User: What surface does this minibinder cover on its target, a DUF4232 domain-containing protein from Nostoc?

Target: MTLNRFCHLTRASAICALLAITTLVTGGATTAQSSPRPSIISNLNHCKISQLSVRRVNSDAAMGHIGVSYAFTNISSSPCTLYSYPGFVPLDAKGQPLQGVKTTWEQRNYLHHAQRHQLTLAPGAQASFEVVYNHISSDGQSCSESAKVEITPPNTHDHFSLAEHLSPCREISVTPPCRGWHYSKLIRST

Starting binder: DLLEAAKATIKALLKELEAALEANEGDDDEEEEAVTVFQLKFATFMNALKKQPGFDEKFKKELKAWLKKQPYDENLIEMMQNNV

Here is the predicted structure of the unmutated complex.
Amino acid sequence: MTLNRFCHLTRASAICALLAITTLVTGGATTAQSSPRPSIISNLNHCKISQLSVRRVNSDAAMGHIGVSYAFTNISSSPCTLYSYPGFVPLDAKGQPLQGVKTTWEQRNYLHHAQRHQLTLAPGAQASFEVVYNHISSDGQSCSESAKVEITPPNTHDHFSLAEHLSPCREISVTPPCRGWHYSKLIRST
Amino acid sequence: DLLEAAKATIKALLKELEAALEANEGDDDEEEEAVTVFQLKFATFMNALKKQPGFDEKFKKELKAWLKKQPYDENLIEMMQNNV
Repeated sequence: MTLNRFCHLTRASAICALLAITTLVTGGATTAQSSPRPSIISNLNHCKISQLSVRRVNSDAAMGHIGVSYAFTNISSSPCTLYSYPGFVPLDAKGQPLQGVKTTWEQRNYLHHAQRHQLTLAPGAQASFEVVYNHISSDGQSCSESAKVEITPPNTHDHFSLAEHLSPCREISVTPPCRGWHYSKLIRST
Repeated sequence: DLLEAAKATIKALLKELEAALEANEGDDDEEEEAVTVFQLKFATFMNALKKQPGFDEKFKKELKAWLKKQPYDENLIEMMQNNV
């Protein structure tokens, strides 16, 4: 298991709460979260599609599942926010949604885990999300392949269109966006 | 010269980020804010730097190369390079 699969982990908070304070008498969740509320500027606008670009950044596979990572980049000069899930629709060559395939929105899927949270994108900053699907049916047969995908940024109504050849059998699972790195890896040893 | 001054400023911003992350270890919301604050300050600094007469294509190339060598997460390095 690689830490890169967990975009935003509460590593130190969870570990400290678990190990140091086994005396959960005070309702540990509220005590562990008694820190001041986030001071992130809450009056920032949601990212408009014109402020963003999107690209595929990685793919992996395990045990009949394919995971694909996509990244939004703030290409504007103004900060903006992303919250919750992107829209994701695989389309066939006729521009119709793949028949028999549904999109699900989950914080955990077969390969990845990302918590839903508000993310502020400074100019030039990126956030990535994952899609995961099973590409082999229970009969061992391949499934219909898309010609493109439509990606709708969180909290927007417009979409990007990308040429993408995905073969989901029944569903495609989508995670919320995150920074794509863990704070424990901010500084690498030289 | 301008390049060495820019490197010094960027190092100072990165040290500020490191200190904020250390001071707020275990508080995910405060750590997220510290990263956001760094990214905003860096973008603001780069916008001002681009207005300097010494900011030419040679300068950009050298600064990007120096950033790529810094001992930080690849996503942070990429964000910084996106602003150069």

Expert: Mainly the strands and loop spanning target T120 to Q126, and the loop from target R179 to R188. All structures and effects of swaps here are inferred by computation, not measured. Each variant is compared with the parent sequence, the best design so far.

User: Is L17→R + E32→P something I'd regret ordering?

Expert: Probably; predicted binding gets far worse. In the parent, binder L17 rests on target L186, and binder E32 forms a salt bridge with target R179. The variant cannot be placed reliably. Arginine may suit the greasy contact poorly, while proline removes the charge and may distort helix 2.

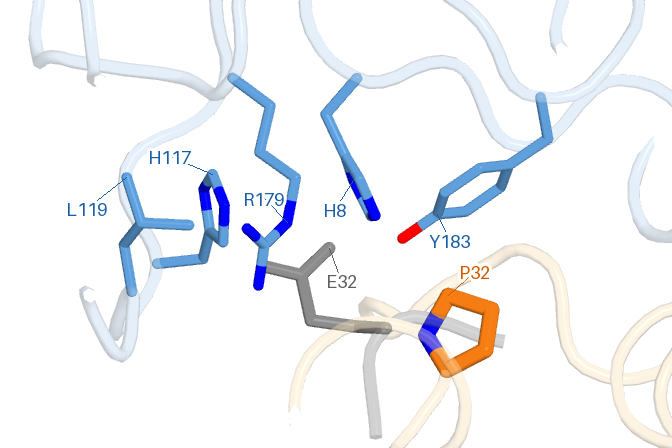
E32→P overlaid on the parent's pose, with the old side chain gray, the new one orange, and target residues including H117 and R179 blue. Dashes in these pictures mark polar contacts in a single prediction; the text counts only contacts that most of the models share.

User: Would one expect E31→M + M79→F to bind less well than the parent?

Expert: No, better binding is expected, and both swaps carry forward. In helix 2, M31 packs against target Y183, which glutamate only grazed. In helix 4, F79 covers target G124 and A125, as methionine did. A flat ring may fit these small residues better, though either swap could explain the gain.

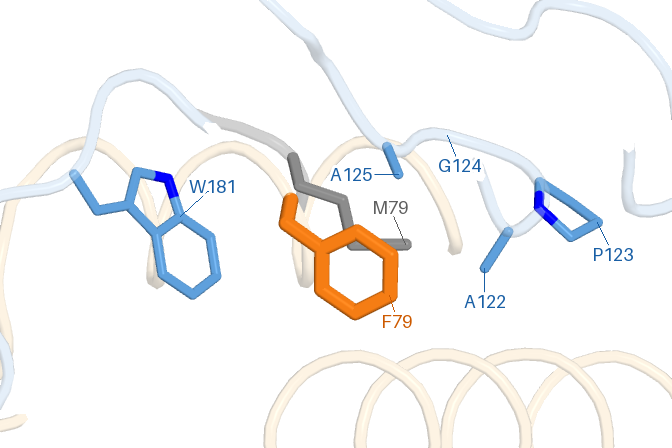
M79→F beside target G124, A125 and W181.

User: Does Y72→W + D73→L hold on more tightly?

Expert: Seemingly not; its predicted grip loosens greatly, leaving no dependable pose. In the parent, these loop residues lie against target I187 and L186 and hydrogen-bond through their backbones to target R188 and L186. The bulkier replacements may disturb that alignment.

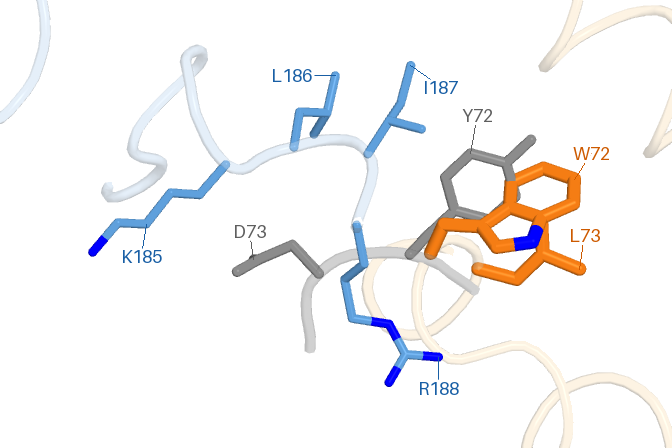
Y72→W + D73→L overlaid on the parent's pose, near target K185 to R188.

User: Would I regret ordering Q39→E + N47→Q?

Expert: No, predicted binding improves, making this the parent sequence. In helix 2, position 39 trades a hydrogen bond to target R179 for a salt bridge. Binder Q47 reaches the backbone of target S77, where the shorter asparagine had no steady contact. Charge pairing, reach or both may help.

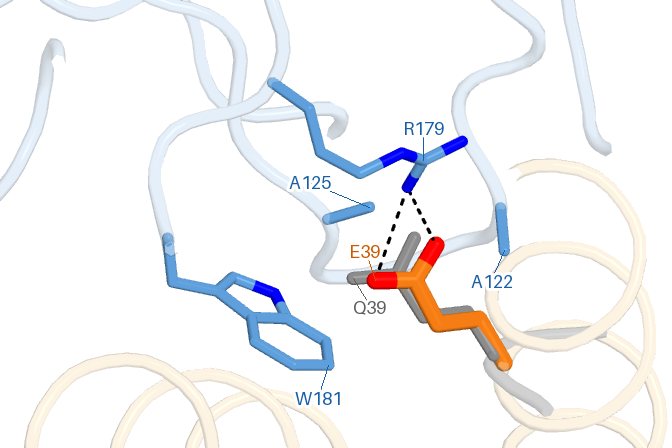
Q39→E with target R179 and W181.

User: Is weaker binding expected from L40→Y + N83→Y?

Expert: Yes, far weaker binding is predicted. Binder L40 nestles among target I41, P79 and A122, and binder N83 hydrogen-bonds to the backbone of target P123. With the tyrosines, no trustworthy pose emerges, perhaps because one or both rings crowd these sites.

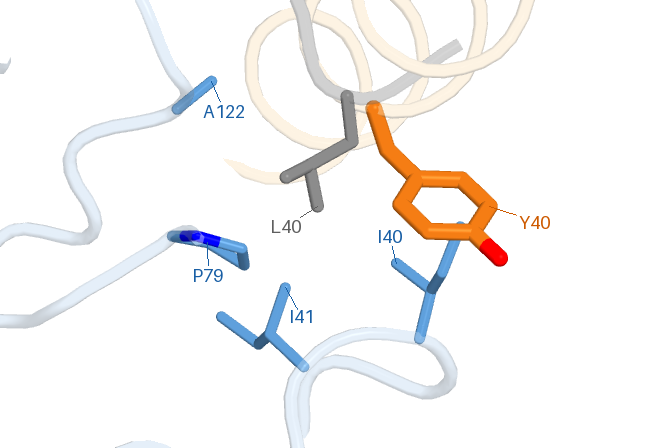
L40→Y overlaid on the parent's pose, among target I41, P79 and A122.

User: Does L17→F + N83→E grip the target more tightly?

Expert: Seemingly not; the modelled grip is much looser. In helix 1, F17 adds target Y183 to its contact with target L186, while binder E83 bonds to the backbone of target G124 instead of P123. The pose shifts, and binder E78 and N82 lose hydrogen bonds, which may outweigh the extra packing.

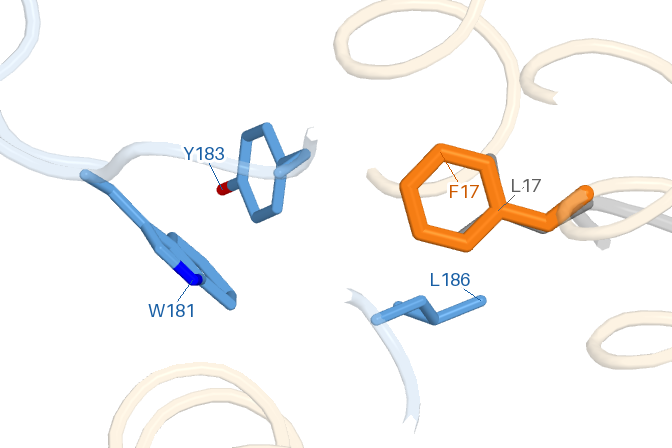
L17→F near target W181, Y183 and L186.

User: Is E30→A + Y72→F an order I'd regret?

Expert: Not really; predicted binding is about unchanged, so the parent stays. Binder position 30 has no steady contact either way. Binder F72 keeps target L186 but loses target I187 and the backbone bond to target R188, suggesting those contacts are dispensable here.

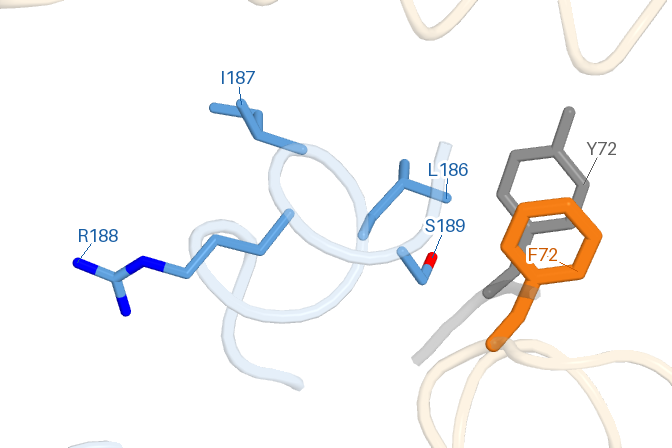
Y72→F alongside target L186, I187 and R188.

User: Is A43→L + Q47→Y + N75→L predicted to bind less well than the parent?

Expert: Yes, much weaker binding is predicted, with no reliable placement. In the parent, A43 touches target P123, Q47 bonds to target S77, and N75 bonds to the backbone of target G180 while leaning on target W181. Leucine's side chain cannot hydrogen-bond, and added bulk may crowd helix 2, but these effects cannot be separated.

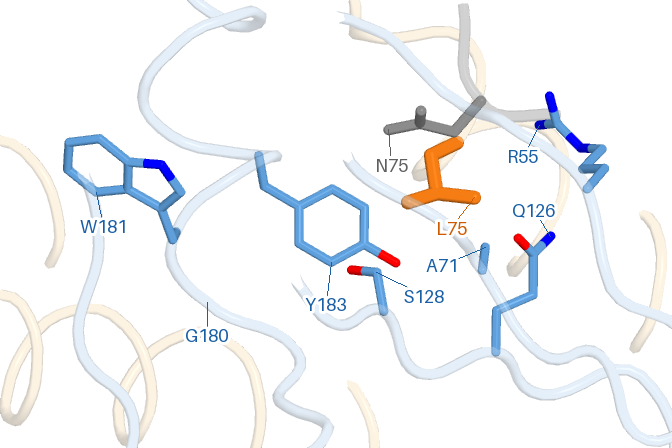
N75→L with target Q126, G180 and W181.

User: Does E30→G + A43→S hold on more firmly?

Expert: Seemingly not; its predicted grip stays similar, and the parent is kept. Binder position 30 still lacks a steady partner. Despite a shifted pose, binder S43 meets target P123 as alanine did, so another small residue appears acceptable.

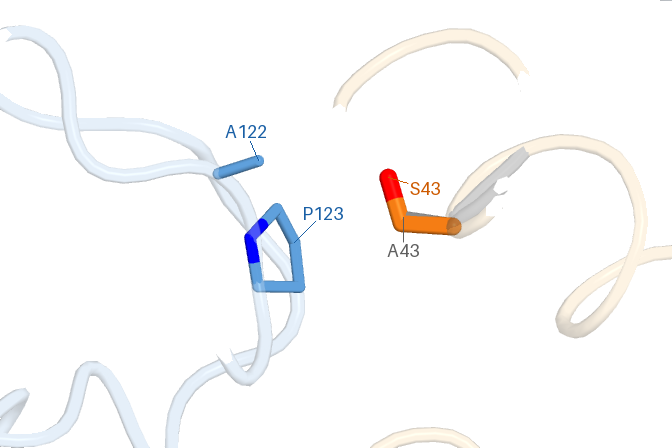
A43→S beside target A122 and P123, with the old binder overlaid on the new pose.

User: Would ordering L21→A + V37→I + D73→F bring regret?

Expert: Probably; computed binding gets worse. Binder position 21 moves from target Y183 to L186, and binder I37 gains contact with target I40. However, F73 loses aspartate's backbone pairing with target L186, and the shifted binder drops hydrogen bonds to target S77 and R188. The new packing may not repay those losses.

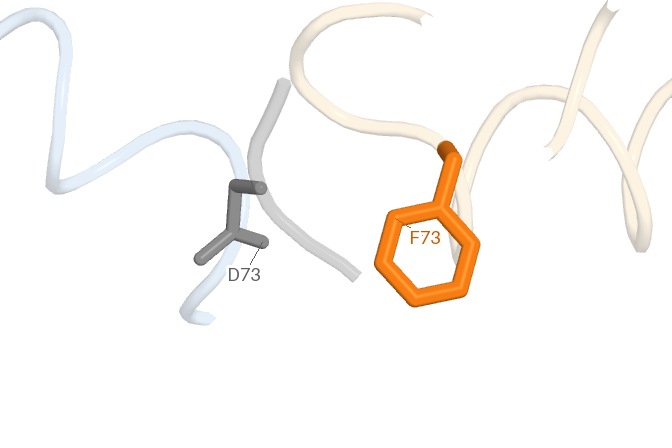
D73→F with the old binder overlaid on the new pose and no target residue close enough to draw.

User: Is D29→E + V37→T + F79→H expected to bind less well?

Expert: Yes, weaker binding is expected. Binder positions 29 and 37 have no steady contacts before or after. Binder H79 keeps target A125 but exchanges target G124 for W181, while binder E78 and N82 lose their polar links. The more polar ring may unsettle helix 4.

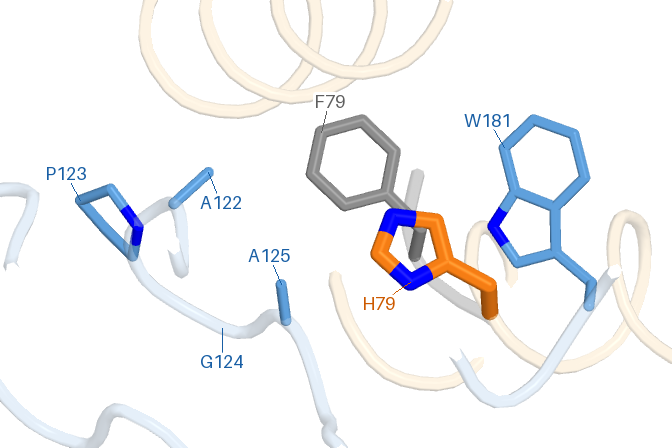
F79→H near target G124, A125 and W181.

User: Does D28→N + E30→F cling more tightly?

Expert: Apparently not; the modelled grip is similar, so neither swap is kept. Binder position 28 goes from brushing target Y183 to hydrogen-bonding with target T10. Position 30, previously free, only skims target R37, consistent with its tolerance of alanine and glycine.

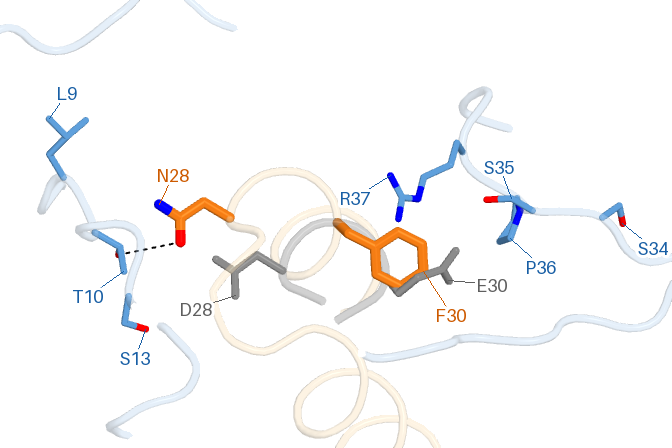
D28→N + E30→F with target T10 and R37.

User: Might I regret ordering D29→E + E33→A + L76→I?

Expert: No, predicted binding improves, and this becomes the parent sequence. Binder position 29, previously unengaged, reaches target F6, while position 33 stays marginal near target R37. Binder I76 keeps target L186 and adds target W181, perhaps because its branching fits better. Binder T36 and Y72 lose hydrogen bonds, so added packing may compensate, though no single swap can be credited.

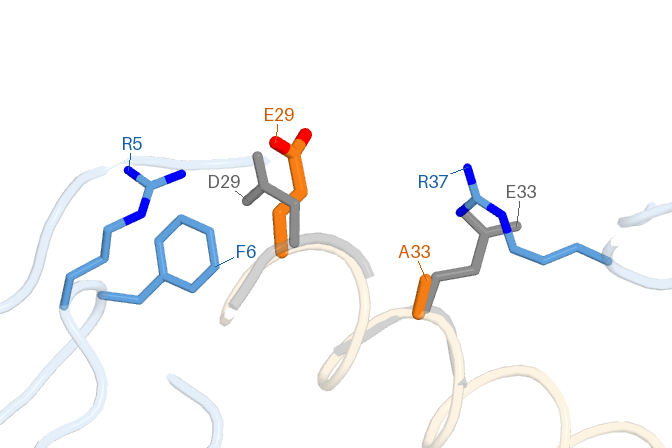
D29→E + E33→A near target R5, F6 and R37, with the old binder overlaid on the new pose.

User: Would D28→H + L40→F be expected to bind less well?

Expert: Yes, far weaker binding is predicted. Binder D28 lies against target N4, R5 and F6, bonding to the R5 backbone; histidine meets target H8 instead. Binder F40 keeps target P79 and A122 and adds target T120, but the pose shifts. Lost contacts at 28 or bulk at 40 could be responsible.

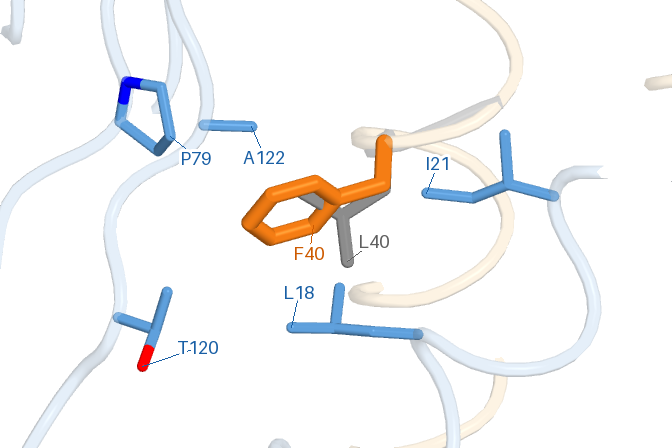
L40→F among target P79, T120 and A122, with the old binder overlaid on the new pose.

User: Does A43→V + E78→L hold the target more tightly?

Expert: Seemingly not; its predicted grip loosens. Binder V43 still meets target P123, but L78 cannot reproduce glutamate's salt bridge to target R55 or hydrogen bond to target Q126. The pose shifts, and binder Q47 loses its bond too. These losses plausibly outweigh the contacts regained with target R179.

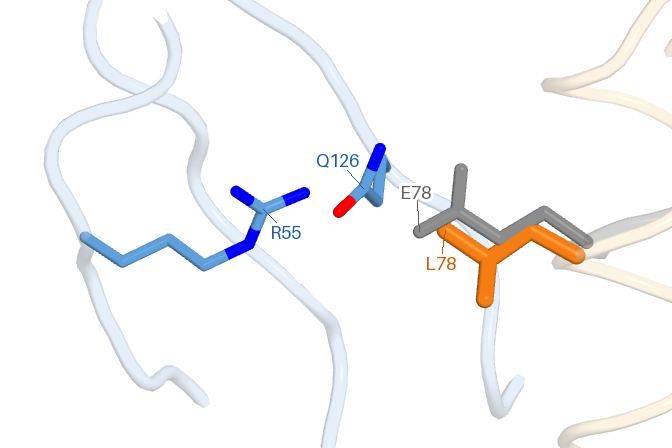
E78→L beside target R55 and Q126.

User: Is V37→T + F79→H something I'd regret ordering on this parent?

Expert: Probably; predicted binding worsens. Binder position 37 goes from no steady contact to grazing target P38, while H79 keeps target A125 but loses target G124. The pose shifts, and again binder E78 loses its salt bridge and N82 its hydrogen bond. Histidine is the likelier cause, though it never appears without T37.

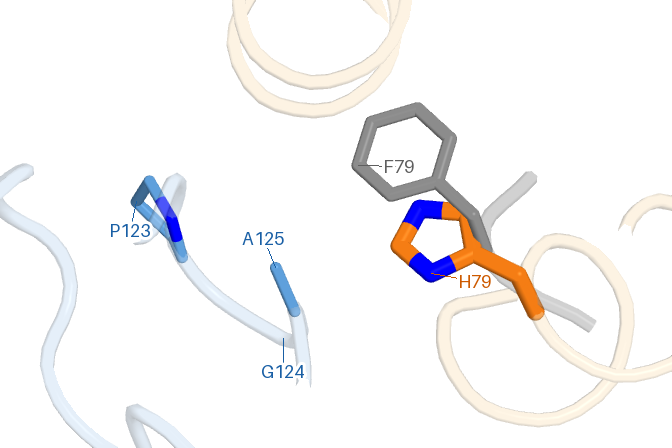
F79→H with target P123, G124 and A125.

User: Which design comes out best overall?

Expert: The one carrying D29→E + E31→M + E33→A + Q39→E + N47→Q + L76→I + M79→F, which is predicted to bind far better than the start.

Final binder: DLLEAAKATIKALLKELEAALEANEGDDEEMEAAVTVFELKFATFMQALKKQPGFDEKFKKELKAWLKKQPYDENIIEFMQNNV

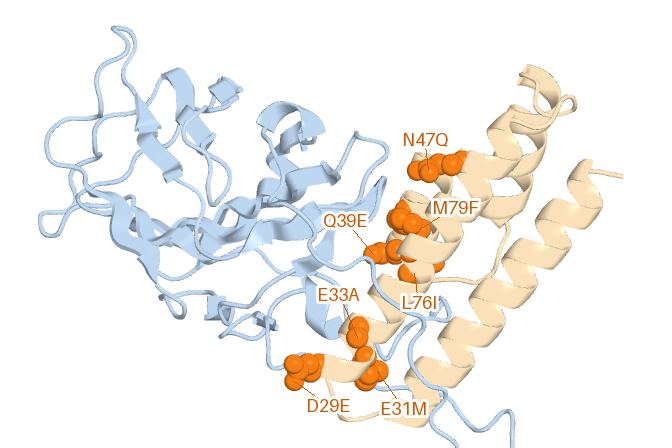
The final complex, with the target pale blue, the binder pale orange and the changed side chains as orange spheres.

User: What does this target want from a binder?

Expert: The predictions favor hydrophobic side chains at binder positions 17, 21, 31, 35 and 76, covering target W181, Y183 and L186. They also favor phenylalanine at 79 over target G124 and A125, leucine at 40 against target P79 and A122, and a small residue at 43 beside target P123.

Around that packing, they favor glutamates at binder 39 and 78, paired with target R179 and R55, and amides at 47, 82 and 83 that bond to the target's backbone. Binder P71 and D73 pair backbone to backbone with target R188 and L186, while binder D28 and E29 engage target N4 to F6. Binder position 30 appears permissive.

Because the swaps come in groups, the cautions are tentative. The predictions disfavor proline within helix 2, aromatics at binder 40, large hydrophobic residues at 73, histidine at 79, and replacing the polar partners at 75, 78 and 83.